Engineer: The target is a type II secretion system protein from Synechococcus sp. RSCCF101.

Target sequence: MLLGSMALQASALQGRIQEVARWRSRQQEDALRSAAMDWLGRLNRSHGCLIDQASSDWSAGASRPCADAIQLAALQRVEGLDHNGQLLEWTPVPAAAGARLRLQLSGLPGPGSAGVQRQARFWVQLGPAPLRATGLQLEAVGGVGA

Starting binder: MDERDLEAMKRRIREEFSGPYAEERLRELEEFARRNREPETLEEFAEAFFEEHPSMWVLLYPIVEEDRRRRA

In silico complex, binder last:
Amino acid sequence: MLLGSMALQASALQGRIQEVARWRSRQQEDALRSAAMDWLGRLNRSHGCLIDQASSDWSAGASRPCADAIQLAALQRVEGLDHNGQLLEWTPVPAAAGARLRLQLSGLPGPGSAGVQRQARFWVQLGPAPLRATGLQLEAVGGVGA
Amino acid sequence: MDERDLEAMKRRIREEFSGPYAEERLRELEEFARRNREPETLEEFAEAFFEEHPSMWVLLYPIVEEDRRRRA
């Protein structure tokens, strides 16, 4: 009786712990997707000529007619609904009609009051004429518990 | 614009998000649709909506592309 009651209480506690973790994971993923969509929207709307260039190449002279230094600095920032972050990578893969997007957000739900930082990798689909981001797939989330 | 198209957009948002993020995206779509009755086609509606909410292009483009293919 007593051992069975303790096992039931431990199982119930583990279930509640798992529910909180799943909720946090879903909230983190929603925030990361939202930030990615917002960033891609800015790229599609204002900087379509940068889409086929890697972010490592954006400050080169070939990219300067497309965006000035202030605009390029703004594209390095990623903002979510309640979160701030940074662009880590934009790498077009023309042969696959897509691109790799990596970004980082801070202040996401997690253990502790300060929030957690997460990095995410997305595959982005690129549509033809005009060249625009037309799809988004979350592939990986990292930086948890680092 | 067809009510079926609006519902398809709402369904897509609910498939990708939950909680407050889904609520905010749905509210943006519903408010825009209420204010903008003039567009006759999904494409016209979508172009105007994406101008105001450019992030939605990435999520909802497949619905617009499917409509375009049906009309071609």

Analyst: All structures and outcomes here are computed predictions, not experimental measurements.

Engineer: The first step is Y to P at position 61, in the binder's fourth helix. The tyrosine rests against target T134.

Analyst: That is predicted to bind far worse, and the complex cannot be modelled reliably. Proline removes the aromatic ring and a backbone hydrogen bond donor, so it probably both gives up the contact and disturbs the helix. The starting design remains the reference.

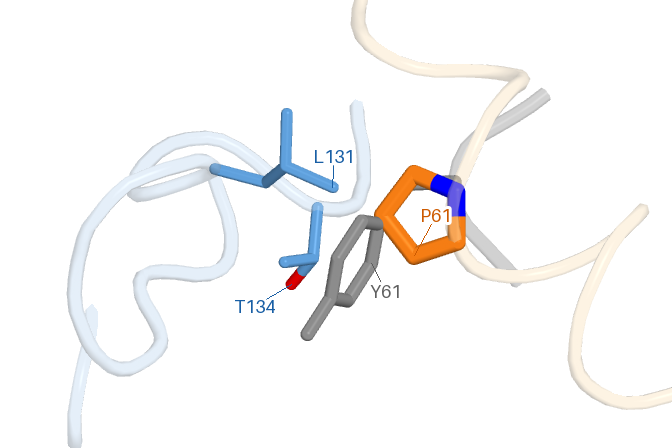
Y to P at position 61 near target L131 and T134, with the old side chain gray, the new one orange and target residues blue. Throughout, dashed lines are the polar contacts of just the one model drawn; only those that persist from model to model count as bonds in the text.

Engineer: What about E to H at position 16, in the first helix? The glutamate forms a salt bridge with target R33.

Analyst: It is predicted to be tolerated, with no real change, and isn't kept. Histidine lies against R33, with a backbone hydrogen bond to it, which may compensate for the lost charge pair.

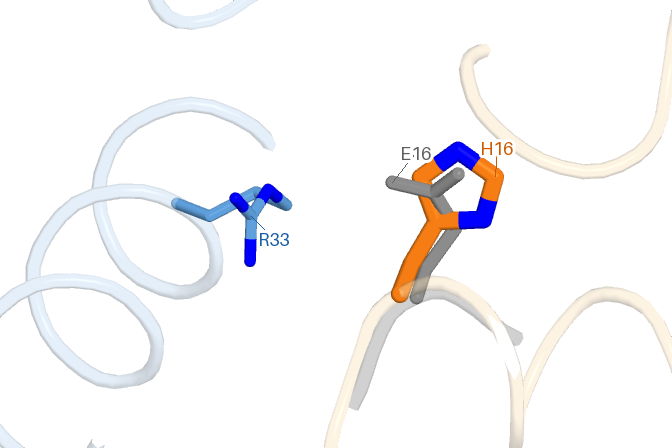
E to H at position 16, beside target R33.

Engineer: Next is V to Q at position 58, where the fourth helix meets target L40 and G135.

Analyst: The modelled interaction gets weaker, and no dependable binding arrangement emerges. My inference is that a polar amide sits poorly on this largely nonpolar patch. Valine stays.

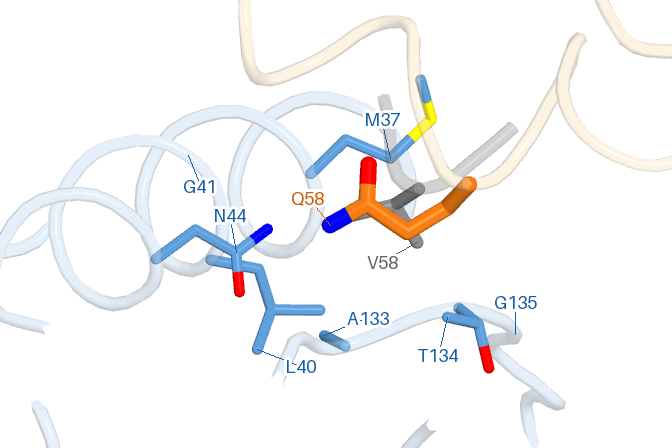
V to Q at position 58, with target M37, L40 and G135.

Engineer: Now three mutations together: Y to F at position 21, E to L at position 51 and P to V at position 62. Y21 lies against target D30, A31, S34 and L81, E51 has a salt bridge and a backbone hydrogen bond with target R45, and P62 grazes target T134.

Analyst: The set is predicted to be severely damaging and is dropped. The binder's placement becomes uncertain. Losing the tyrosine hydroxyl or the charge pair could matter, but the mutations can't be judged separately.

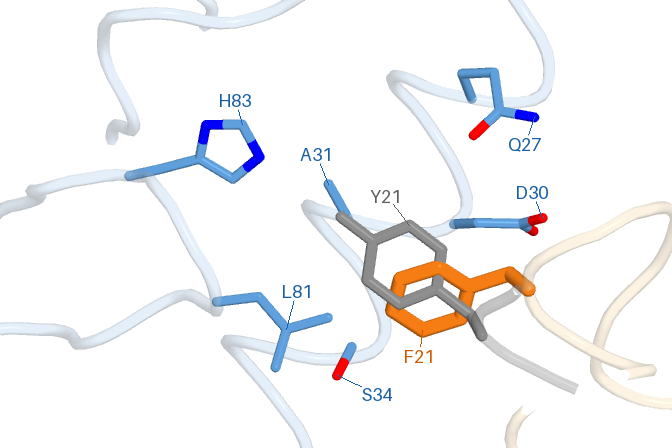
Y to F at position 21, near target D30, A31, S34 and L81.

Engineer: And E to I at position 28, in the second helix? That glutamate has no consistent contact with the target.

Analyst: This is predicted to bind better and becomes the reference. Isoleucine stays off the target too, while binder R25 settles against target S34 and binder S55 loses touch with target M37. The effect looks indirect, perhaps through how the binder's helices fit together.

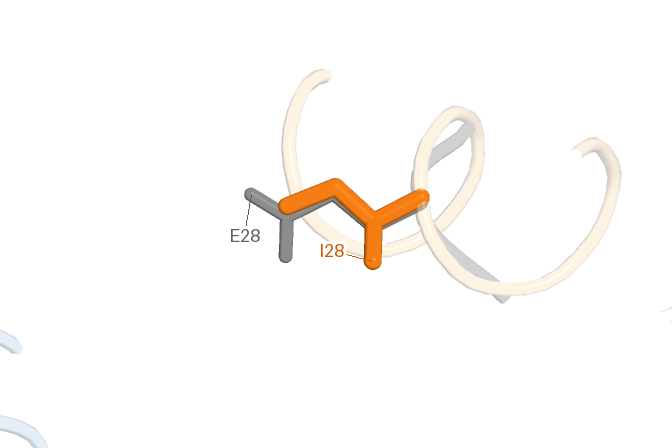
E to I at position 28, with no target residue close enough to show.

Engineer: Then V to M at position 58? In this reference, valine touches target L40, A133, G135 and L136.

Analyst: Predicted binding is about the same, so we keep valine. Methionine trades L136 for target M37 and T134. Elsewhere, binder E47 forms a salt bridge with target R132, and binder F50 meets target N44 and R132, without net benefit. A flexible nonpolar chain seems to suit the patch where glutamine did not.

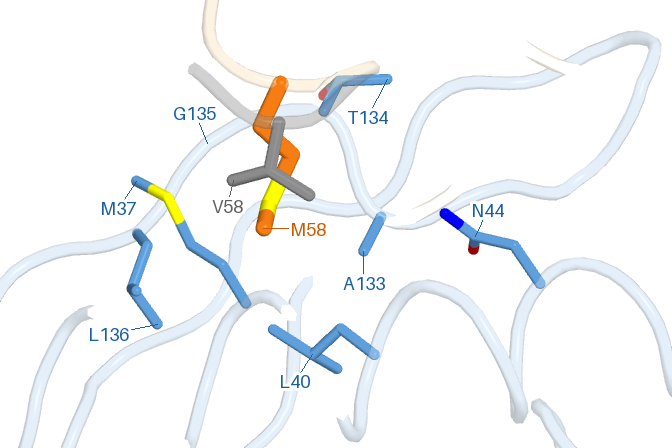
V to M at position 58, among target M37, L40 and A133 through L136.

Engineer: How about Y to R at position 21, in the second helix? The tyrosine covers target D30, A31, S34 and L81 and hydrogen bonds to target H83.

Analyst: It is predicted to bind worse and isn't adopted. Arginine retains D30, A31 and the H83 bond, and adds a salt bridge with target D82. But it leaves S34 and L81, and binder S18 loses its backbone hydrogen bond to D30. The new charge pair apparently can't replace the ring's broad fit.

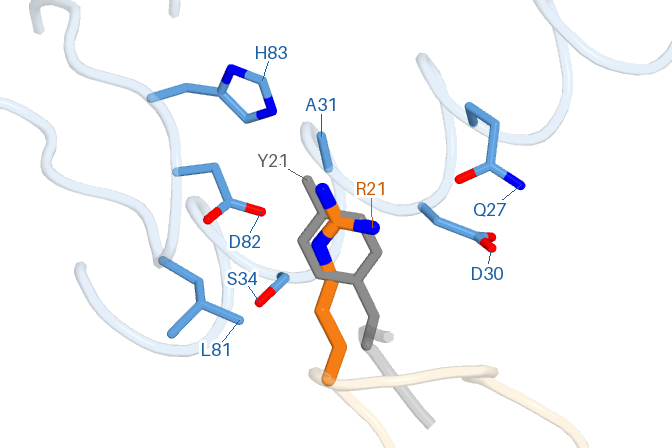
Y to R at position 21, with target D30, A31, D82 and H83.

Engineer: The next step combines E to Q at position 16, Y to M at position 21 and V to Q at position 58. E16 has a backbone hydrogen bond with target R33, Y21 covers the surface around target A31, and V58 sits on the target's L40 patch.

Analyst: The modelled interaction gets much weaker, with no trustworthy arrangement to inspect, and the reference stands. Glutamine at 58 was already unfavorable alone, so it probably contributes. The other mutations' shares are unknown.

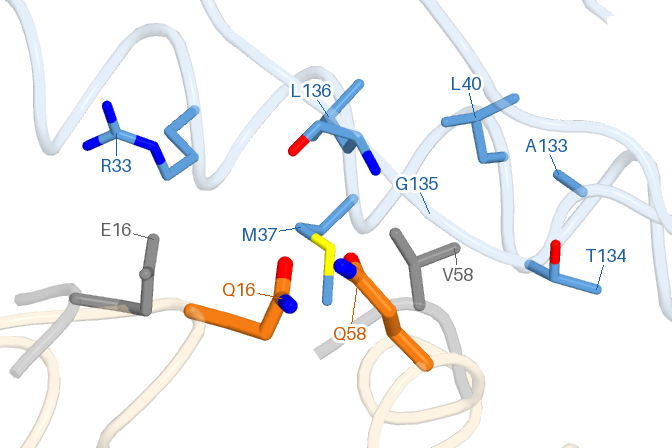
V to Q at position 58 and E to Q at position 16, with target R33, L40 and G135.

Engineer: What of F to V at position 17, S to K at position 18 and Y to H at position 21? In the loop after the first helix, F17 spans target D30, R33, S34 and M37, and S18 hydrogen bonds to D30. Y21 lies alongside, reaching target H83.

Analyst: Together they are predicted to be damaging and are discarded. Valine only brushes S34 and M37, lysine touches D30 without the hydrogen bonds, and histidine keeps the tyrosine's packing but not its H83 bond. Binder E16 and R25 also lose interactions with R33 and S34, respectively. This whole stretch seems to loosen, though no single mutation can be blamed.

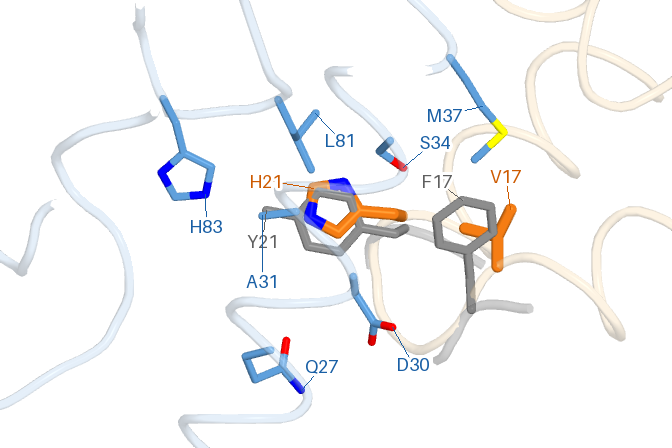
Y to H at position 21 and F to V at position 17, near target D30, S34, M37 and H83.

Engineer: And S to P at position 55, early in the fourth helix? The serine touches target D38 and hydrogen bonds to it.

Analyst: That is predicted to be tolerated but brings no gain, so serine stays. Proline rests on target M37, D38 and G41. Binder W57 gains target T134, while binder R25 slips off target S34. A helix's first turn often accepts proline, and its packing may offset the lost bond.

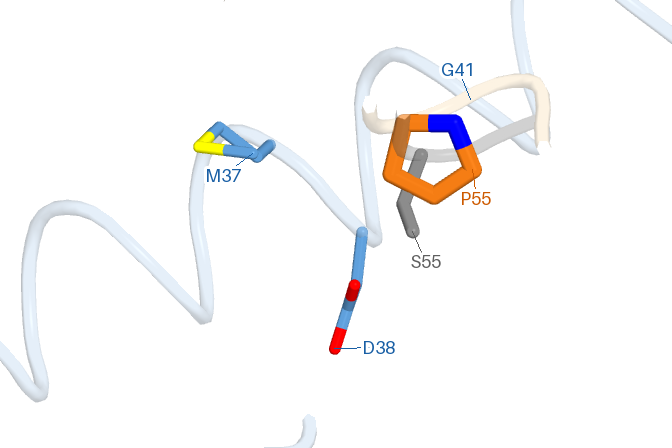
S to P at position 55, against target M37, D38 and G41.

Engineer: Now R to L at position 25, A to L at position 46 and I to F at position 63. R25 touches and hydrogen bonds to target S34 and forms a salt bridge with target D38. A46, in the third helix, and I63, in the fourth, have no lasting target contacts.

Analyst: The modelled interaction gets stronger, making this the new reference. None of the new side chains touches the target consistently, though binder S55 regains target M37. R25's polar contacts appear dispensable in this combination. Better internal packing is a possible explanation, but no one mutation can take the credit.

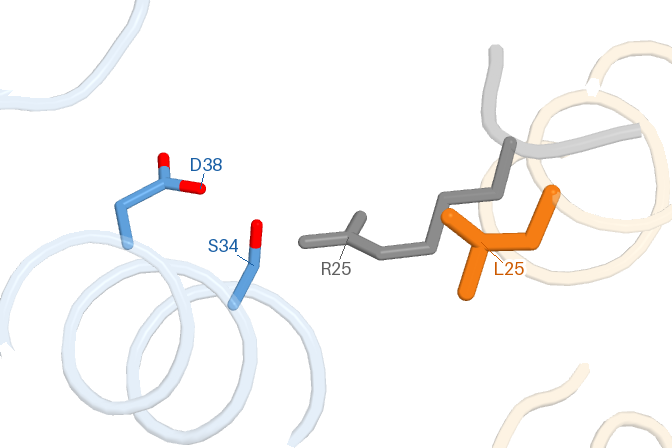
R to L at position 25, near target S34 and D38.

Engineer: What does Y to S at position 61 do? The tyrosine still lies against target T134.

Analyst: It is predicted to bind far worse and is rejected. Serine hydrogen bonds to the T134 backbone, but binder W57 loses target N44 and binder V58 loses target M37. Taken with the proline result, this suggests the large ring helps seat the helix against the target's strand.

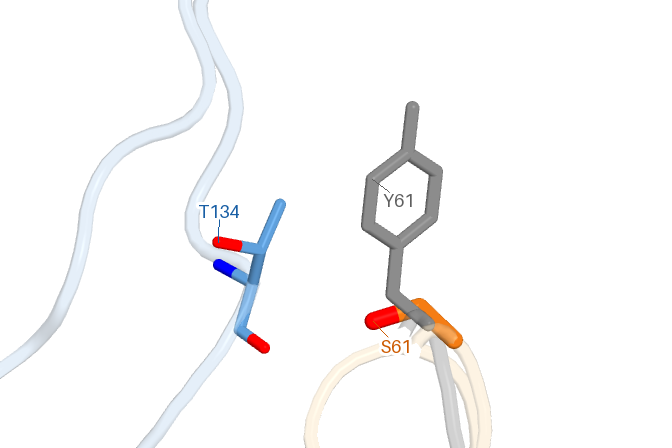
Y to S at position 61, beside target T134.

Engineer: And Y to V at position 21? Here the tyrosine contacts target D30, A31 and S34.

Analyst: The predicted damage is large, so tyrosine remains. Valine reaches only D30, and binder E16 loses its salt bridge with target R33. Like arginine, it probably fails to cover the surface that the ring does.

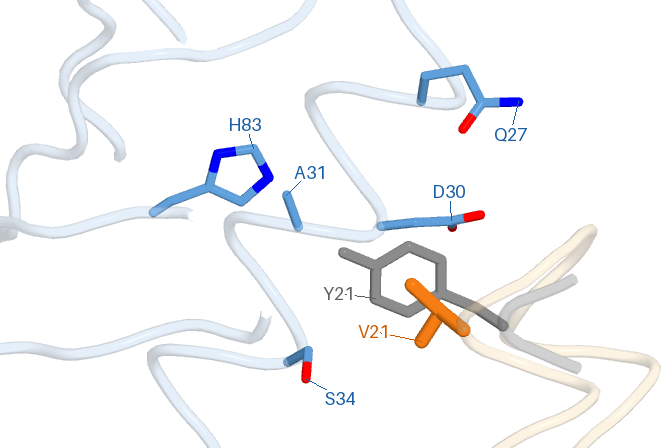
Y to V at position 21, near target D30, A31 and S34.

Engineer: Consider E to Y at position 51, S to H at position 55 and V to N at position 58. E51 has a backbone hydrogen bond with target R45, S55 touches target M37 and D38, and V58 nestles among target M37, L40 and A133 through L136.

Analyst: The modelled interaction gets far weaker, and the binder finds no convincing placement. None of this is kept. Asparagine puts an amide on the nonpolar patch again, and histidine may crowd position 55, but neither explanation is isolated.

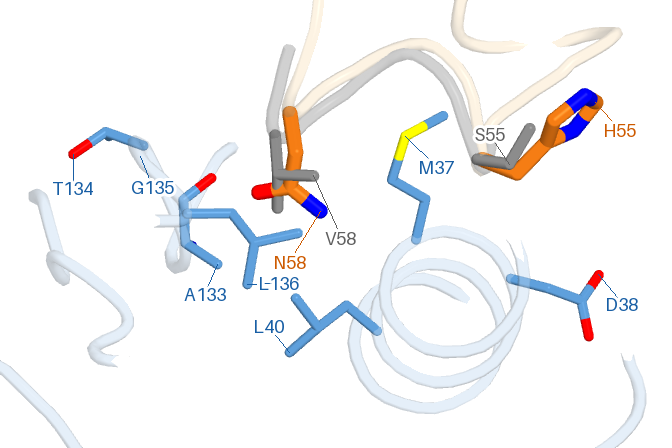
V to N at position 58 and S to H at position 55, with target M37, D38 and L40.

Engineer: What about F to L at position 49, in the third helix? It makes no regular contact with the target.

Analyst: This is predicted to be advantageous and becomes the reference. Leucine doesn't engage the target either, so the contacts don't explain the gain. It may fit better within the binder.

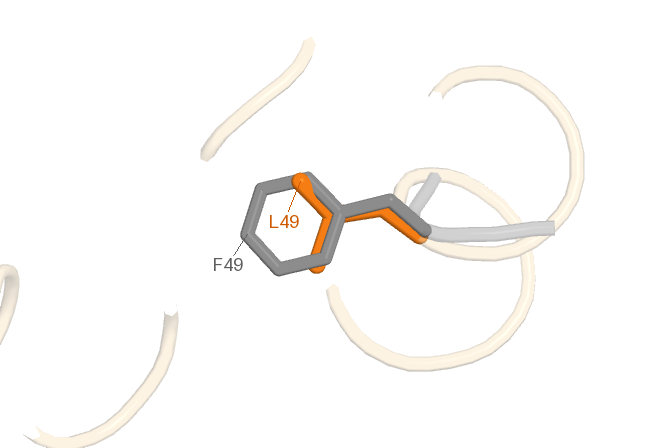
F to L at position 49, with no target residue near enough to draw.

Engineer: Next come P to R at position 20, W to Y at position 57 and V to L at position 58. P20 skims target Q27, W57 lies against target N44 and R132, and V58 fills the patch between target M37, L40 and A133 through L136.

Analyst: The combination is predicted to bind much worse and is set aside. Arginine forms a salt bridge with target D82. Tyrosine keeps R132 and hydrogen bonds to it, but leaves N44, and leucine loses T134 through L136. Binder E47 pairs with R132, and binder F50 gains N44 and target R45, which binder P54 loses. The added contacts may not make up for a poorer fit along the strand, though the cause can't be assigned to one mutation.

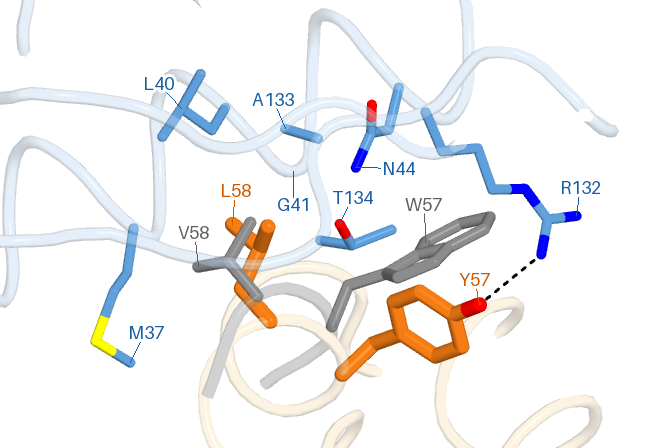
V to L at position 58 and W to Y at position 57, near target L40, N44, R132 and T134.

Engineer: How does F to Y at position 17 fare? The ring sits against target D30, R33, S34 and M37.

Analyst: It is predicted to be highly damaging, leaving no reliable model of the complex. Only a hydroxyl is added, so I suspect a snug site with no room or partner for it. Phenylalanine stays.

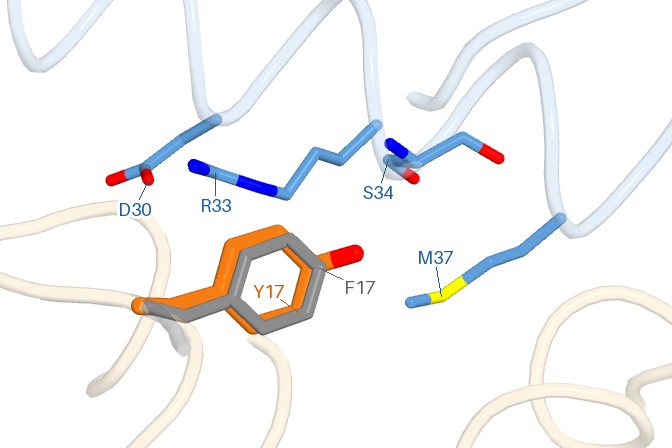
F to Y at position 17, among target D30, R33, S34 and M37.

Engineer: And M to S at position 56, in the fourth helix? The methionine has no persistent target contact.

Analyst: The modelled interaction gets much weaker, and the reference is unchanged. Serine makes no stable contact either, so the interface offers no direct explanation. Methionine may support the helix from inside the binder.

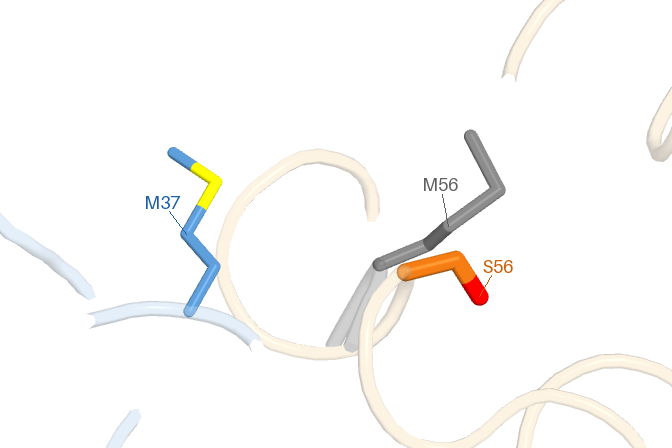
M to S at position 56, near target M37.

Engineer: Which design comes out best overall?

Analyst: The reference from step 15, which is predicted to bind far better than the start and has a confidently modelled interface. It carries R to L at position 25, E to I at position 28, A to L at position 46, F to L at position 49 and I to F at position 63. In its model, L25 does touch target M37.

Final binder: MDERDLEAMKRRIREEFSGPYAEELLRILEEFARRNREPETLEEFLEALFEEHPSMWVLLYPFVEEDRRRRA

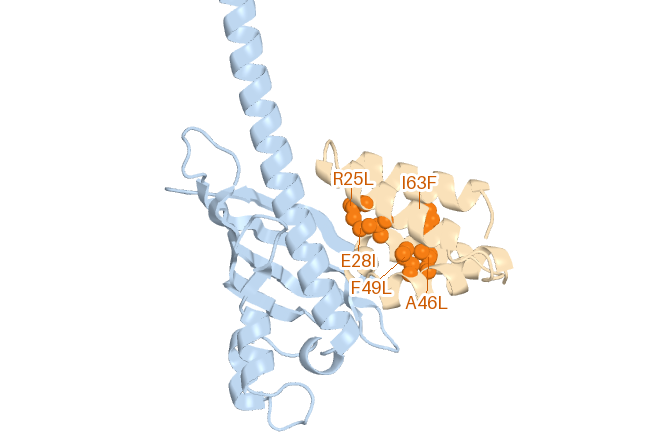
The whole final complex, with the target pale blue, the binder pale orange and side chains that differ from the start as orange spheres.

Engineer: So what does this target want from a binder?

Analyst: The predictions favor keeping two contact regions. In one, binder F17 and Y21 lay aromatic rings along the target helix around D30 and S34, with S18 hydrogen bonding to D30 and E16 pairing with target R33. In the other, binder V58 supplies a nonpolar side chain between target L40 and the strand around G135, while Y61 sets a large ring against target T134. Around them, binder E51 and P54 meet target R45, S55 meets target D38, W57 meets target N44 and R132, and L59 meets target M37.

Histidine at binder position 16, proline at 55 and methionine at 58 are each predicted to be tolerated. The predictions argue against tyrosine at 17, arginine or valine at 21, serine at 56, a polar amide at 58, and serine or proline at 61. New salt bridges are no guarantee of a gain. What they favor is preserving the close-fitting contact residues while tuning nonpolar side chains, mostly away from the interface, that probably hold them in place.